# Designing a nanobody against a MoaD/ThiS family protein

The target is a MoaD/ThiS family protein from an Alphaproteobacteria bacterium.

Target sequence: MATVRFTSALKRFLAAPPAEVAGATVGEALAAVFEARPALRGYVLDDQGALRRHVAVYIGGEAVRDRVKLSDPIGPEDDIYVFQALTGG

Starting nanobody, numbered sequentially along the chain: QVKLQESGGGLVQPGESLTLSCAVSVRLSSIDEMGWYRQAPGKQREMVASIDSGGDTYYLDSVKGRFTVSRDNTKNTVKLQMNSLKPEDTAIYYCNALQPGRGSLGDYWGQGTQVTVSS

Backbone model:
Amino acid sequence: MATVRFTSALKRFLAAPPAEVAGATVGEALAAVFEARPALRGYVLDDQGALRRHVAVYIGGEAVRDRVKLSDPIGPEDDIYVFQALTGG
Amino acid sequence: QVKLQESGGGLVQPGESLTLSCAVSVRLSSIDEMGWYRQAPGKQREMVASIDSGGDTYYLDSVKGRFTVSRDNTKNTVKLQMNSLKPEDTAIYYCNALQPGRGSLGDYWGQGTQVTVSS
Repeated sequence: MATVRFTSALKRFLAAPPAEVAGATVGEALAAVFEARPALRGYVLDDQGALRRHVAVYIGGEAVRDRVKLSDPIGPEDDIYVFQALTGG
Repeated sequence: QVKLQESGGGLVQPGESLTLSCAVSVRLSSIDEMGWYRQAPGKQREMVASIDSGGDTYYLDSVKGRFTVSRDNTKNTVKLQMNSLKPEDTAIYYCNALQPGRGSLGDYWGQGTQVTVSS
């Protein structure tokens, strides 16, 4: 099971520990999170299903390549970090 | 390269308090999130508290109300105030810094400081 982790800003909204999810791609992992917590989708994805401009996602410390289809592969021991970029200091 | 140094651990009795400090080798304004984690023998490491660059905090449920994380940008330190300590708080405590980059995530850790709460 891959682990999806959010920044403090998104953690406040989640009010829950990191999520362990199944999936072969980043998109599948995020979809599993959104199924459990539908309100998070709009904070992470735009209305076309791509990552919002100010959201960054990392798999094992490397930025995702496919921000639109979220097709990057994941493994069962991967840590997936979701950051919402700050607009300023 | 971000370097982190924890201090302030020790042996205390239940109900006592400790303050942990984490000295950071770069300006805290360049760090997206600072966290405190702990690991007891035979257990997985767990996040205890975090604070982001905007001052927003997160706490593990079992420490909420007892622990307070804070940051001082002028001293480049992050602190964890631990009140009402319990034997189950016994662990090595680690400071962590997350620094997102364009292609990779900077994920830096200190060496840890031991906290022991005995009866």

All structures and binding effects here come from computation rather than measurement.

## 1. D107H

If we make D107H, would you call the predicted binder stronger or weaker? Weaker. The binder's D107, in CDR3, has no lasting contact with the target, yet with histidine there the nanobody cannot be placed reliably. The contacts do not explain this loss, and we keep the starting design.

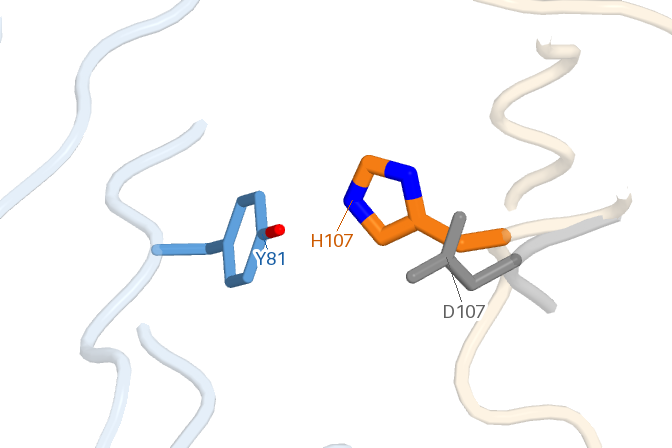
D107H overlaid on the earlier pose, with the old side chain gray, the new one orange and target Y81 blue. The close-ups each come from a single predicted structure, whose polar contacts are dashed; the text goes by what most predictions agree on, which may be fewer bonds.

## 2. D52K

Where does the prediction for D52K belong: stronger binder, weaker binder or no change? Weaker binder. D52, in CDR2, rests against target S8, while the lysine variant has no dependable binding position. The target's K11 and R12 lie nearby, so charge repulsion is a plausible cause.

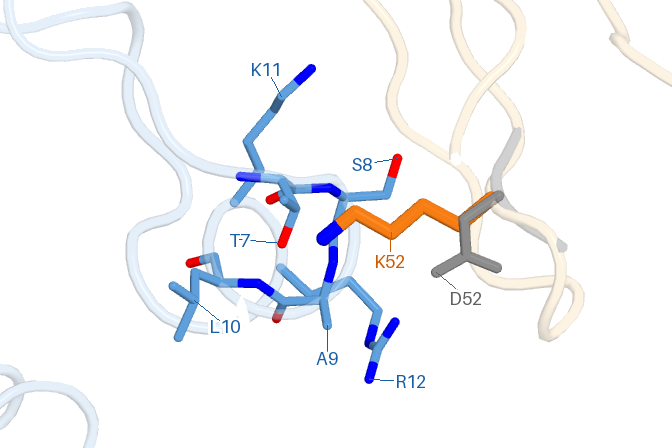
D52K overlaid on the earlier pose, with target S8, K11 and R12.

## 3. P100W

Would you expect P100W to bind less well than the best design so far? Yes, weaker binding is predicted. This CDR3 proline lies against the target's Y58 and F83, and with tryptophan the complex becomes uncertain. Proline's compact ring may both fit that surface and hold the loop in shape.

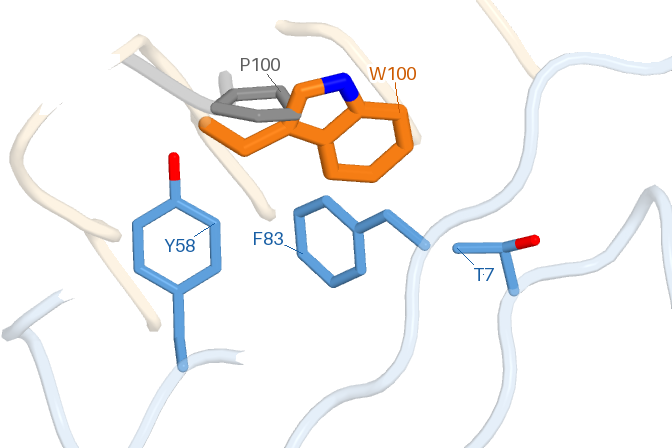
P100W with target T7, Y58 and F83.

## 4. L105F

Would L105F make modelled binding worse or better? Worse. L105, in CDR3, nestles among target Y58, G61, Y81 and F83, with a backbone hydrogen bond to G61. The phenylalanine variant finds no convincing fit. Both side chains are hydrophobic, so the site probably prefers leucine's branched shape to a larger, flat ring.

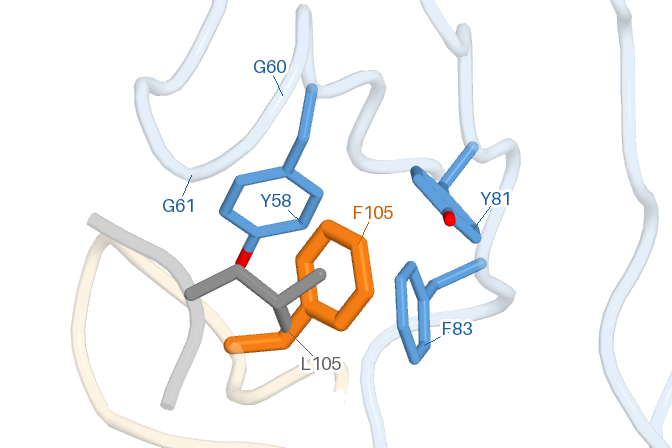
L105F with target Y58, G61, Y81 and F83.

## 5. D107N

Do you think D107N leaves the target held more firmly in the model? Yes, more firmly. Where aspartate had no steady partner, asparagine forms a hydrogen bond to target Y81. Its amide is similar in size but uncharged, and can donate as well as accept hydrogen bonds, which may suit the tyrosine's hydroxyl. We carry D107N forward.

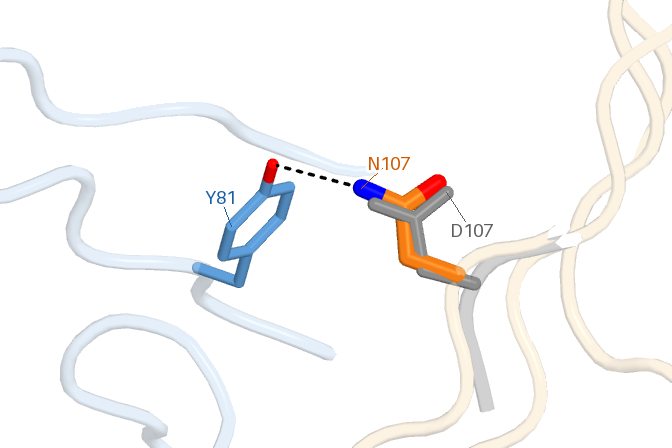
D107N with target Y81.

## 6. L105K

If we now make L105K, would you expect a stronger or weaker binder? Far weaker, by prediction. Leucine sat among the target's Y58, Y81 and F83, and lysine leaves the nanobody's position in doubt. Burying a charge among those rings is probably costly, so both shape and polarity seem to matter here.

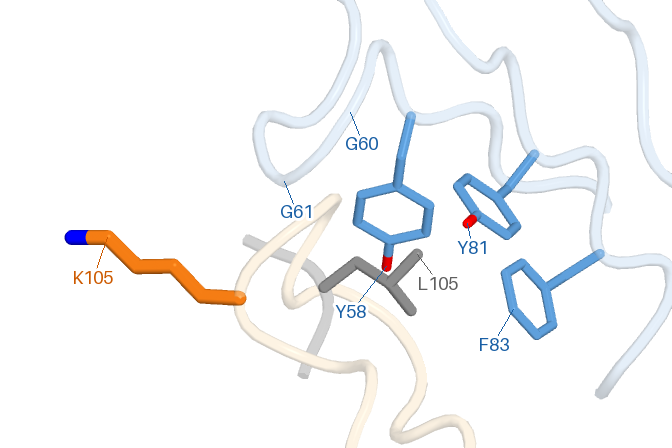
L105K overlaid on the earlier pose, with target Y58, G61, Y81 and F83.

## 7. L98A

How would you sort the prediction for L98A: stronger, weaker or unchanged? Much weaker. The CDR3 residue L98 presses against target Y81 and F83, and with alanine no reliable complex emerges. A lone methyl group is presumably too short to cover those rings.

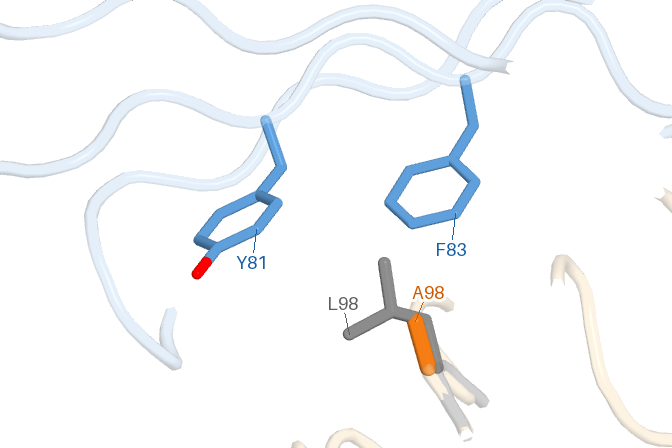
L98A overlaid on the earlier pose, with target Y81 and F83.

## 8. N107L

Would you anticipate that N107L binds less well than the best design so far? Yes, far weaker binding is predicted. Leucine's side chain cannot reproduce the hydrogen bond to target Y81, and the variant's placement is uncertain. Since aspartate and histidine also trail asparagine, this position appears to favor a small, neutral amide.

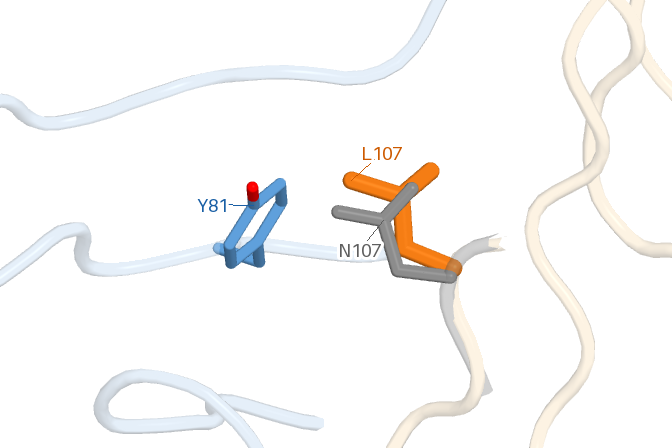
N107L overlaid on the earlier pose, with target Y81.

## 9. E33A

Would E33A make computed binding worse or better? Far worse. E33, in CDR1, touches target T7 and S8, forms hydrogen bonds to the side chain and backbone of S8, and makes a salt bridge with target K11. Alanine offers none of that polar chemistry, which probably explains why the variant has no trustworthy fit.

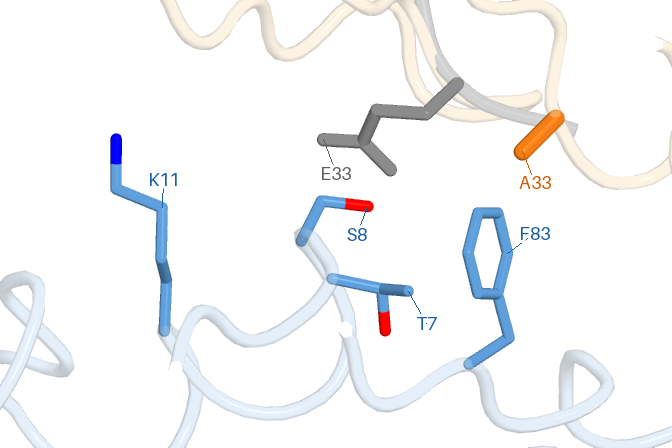
E33A with target T7, S8, K11 and F83.

## 10. R102Q

What is your guess: does R102Q tighten the predicted grip on the target? No, it stays about as firm. Arginine and glutamine alike only graze target A63, so this CDR3 side chain seems to contribute little. We keep R102.

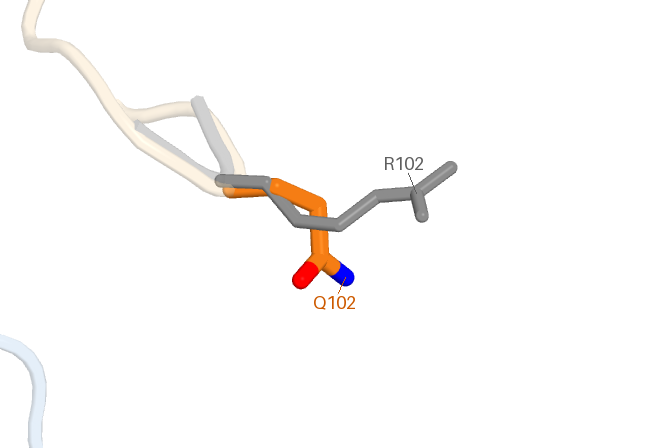
R102Q, with no target residue near enough to draw.

## 11. S50R

With S50R, would you call the modelled binder stronger or weaker? Much weaker. S50, in CDR2, forms a hydrogen bond to target S8, whereas the arginine variant cannot be positioned with confidence. Its long side chain may crowd the site while bringing positive charge toward target K11.

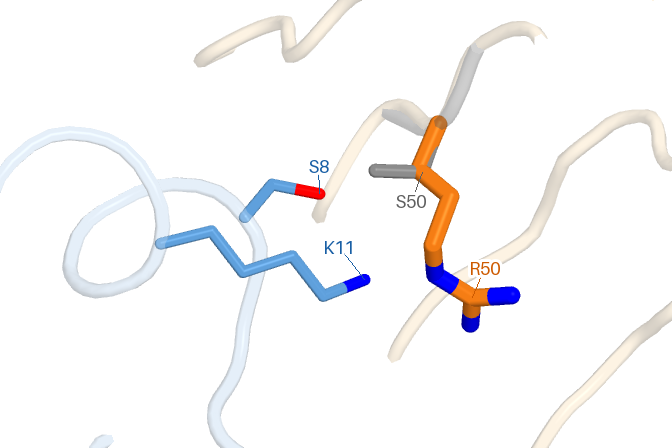
S50R overlaid on the earlier pose, with target S8 and K11.

## 12. L98Y

Which bin takes the prediction for L98Y: stronger, weaker or no change? Weaker, by a wide margin. Leucine's contact with target Y81 and F83 gives way to an uncertain complex. With both alanine and tyrosine faring badly, we can infer a preference for a medium-sized hydrophobic side chain.

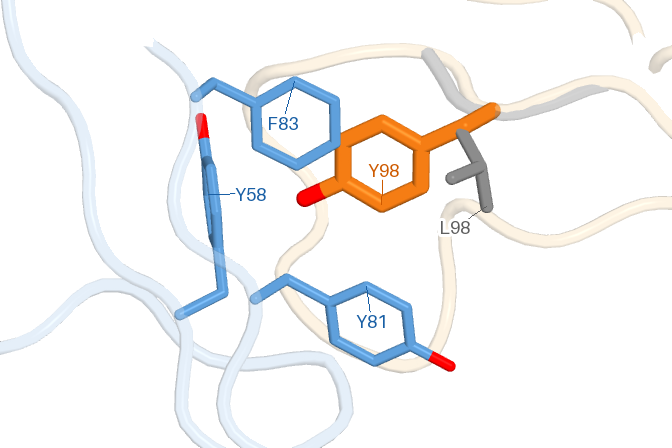
L98Y overlaid on the earlier pose, with target Y58, Y81 and F83.

## 13. E33R

Should we expect E33R to bind less well than the best design so far? Yes, computed binding is far weaker. Arginine puts a like charge where glutamate paired with target K11, and no dependable arrangement results. Because neutral alanine also fares badly, losing glutamate's bonds to target S8 and K11 may be reason enough.

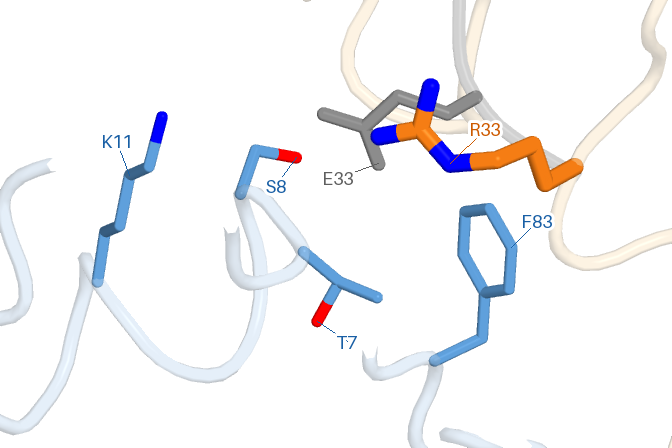
E33R with target T7, S8, K11 and F83.

## 14. D52Y

Would D52Y make predicted binding worse or better? Neither. Tyrosine leans on target S8 just as aspartate does. The position apparently accepts bulk and needs no negative charge, which supports the idea that lysine's positive charge was the problem. D52 stays.

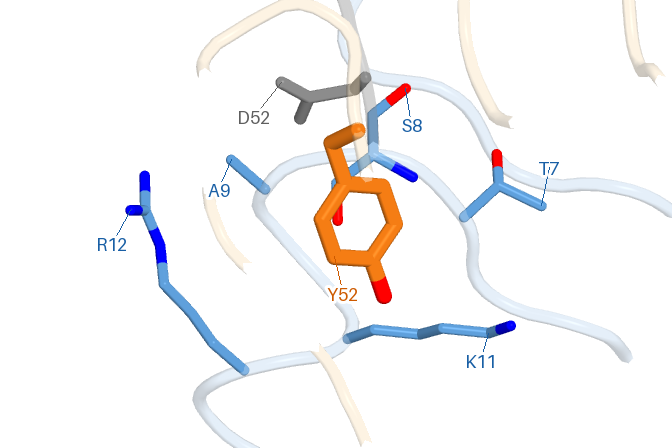
D52Y with target S8, A9, K11 and R12.

## 15. G103Y

Do you suppose G103Y leaves the target more firmly bound in the model? Yes, far more firmly. This CDR3 position keeps its backbone hydrogen bond to target A63, and the ring adds no contact of its own.

The changes appear in CDR2. The binder's S50 gains a hydrogen bond to target K11, and the backbone of its I51 gains one to target S8. Its D56 settles against S8 but loses a salt bridge with target R12. Replacing flexible glycine may steady CDR3 and shift how the nanobody sits, though the contacts do not establish that. We carry G103Y forward alongside D107N.

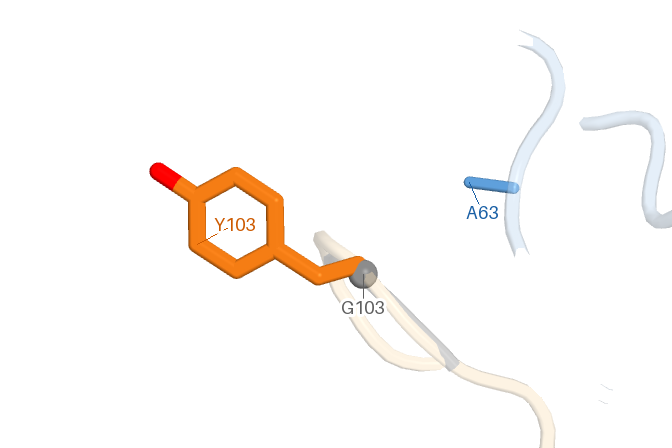
G103Y with target A63.

## 16. D32R

If we make D32R, is the predicted binder stronger or weaker? Stronger. D32, in CDR1, touches target F83. Arginine keeps that contact, reaches target L86 and forms a hydrogen bond to the backbone of target Q84. Its length probably lets it lie along hydrophobic surface while its tip donates the bond. We keep this substitution too.

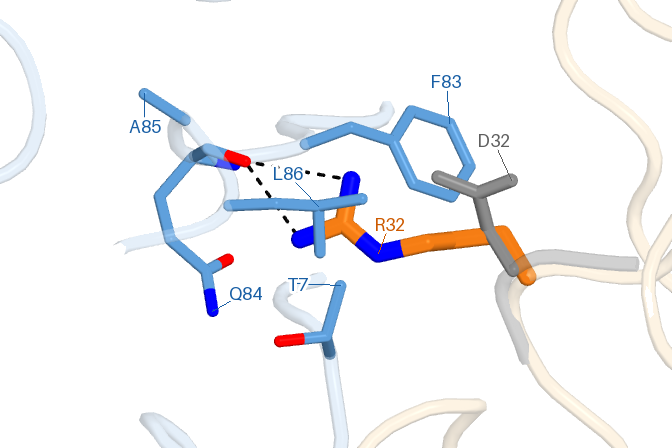
D32R with target F83, Q84 and L86.

## What this target wants from a binder

The best design overall carries D32R+G103Y+D107N. Its interface is modelled with confidence, and it is predicted to bind far better than the start.

Final sequence: QVKLQESGGGLVQPGESLTLSCAVSVRLSSIREMGWYRQAPGKQREMVASIDSGGDTYYLDSVKGRFTVSRDNTKNTVKLQMNSLKPEDTAIYYCNALQPGRYSLGNYWGQGTQVTVSS

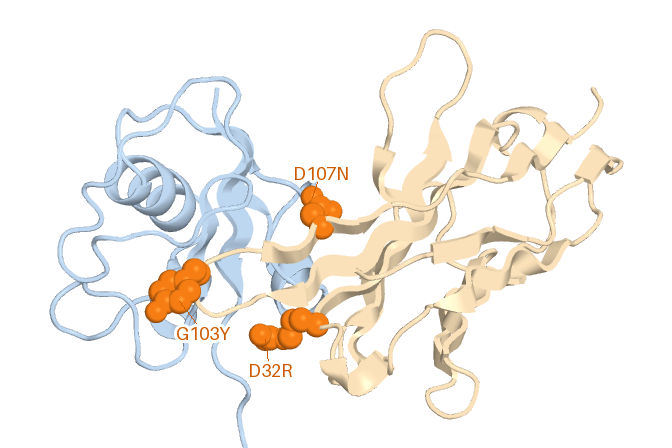
The final complex, with the target pale blue, the binder pale orange and the side chains of D32R+G103Y+D107N as orange spheres.

Against the target's aromatic patch of Y58, Y81 and F83, the predictions favor compact hydrophobic side chains: the binder's L98, P100 and L105. Larger aromatic replacements are disfavored at all three, as are alanine at 98 and lysine at 105. Around that patch, they favor asparagine at binder position 107 to bond with target Y81, and arginine at 32 to reach target Q84 and L86.

Near the target's S8 and K11, the predictions favor glutamate at binder position 33 and a small, hydrogen-bonding serine at 50, and they argue against positive side chains at 33, 50 or 52. Position 52 tolerates tyrosine, and 102 tolerates glutamine. At 103 they strongly favor tyrosine over glycine, even though that residue meets the target through its backbone.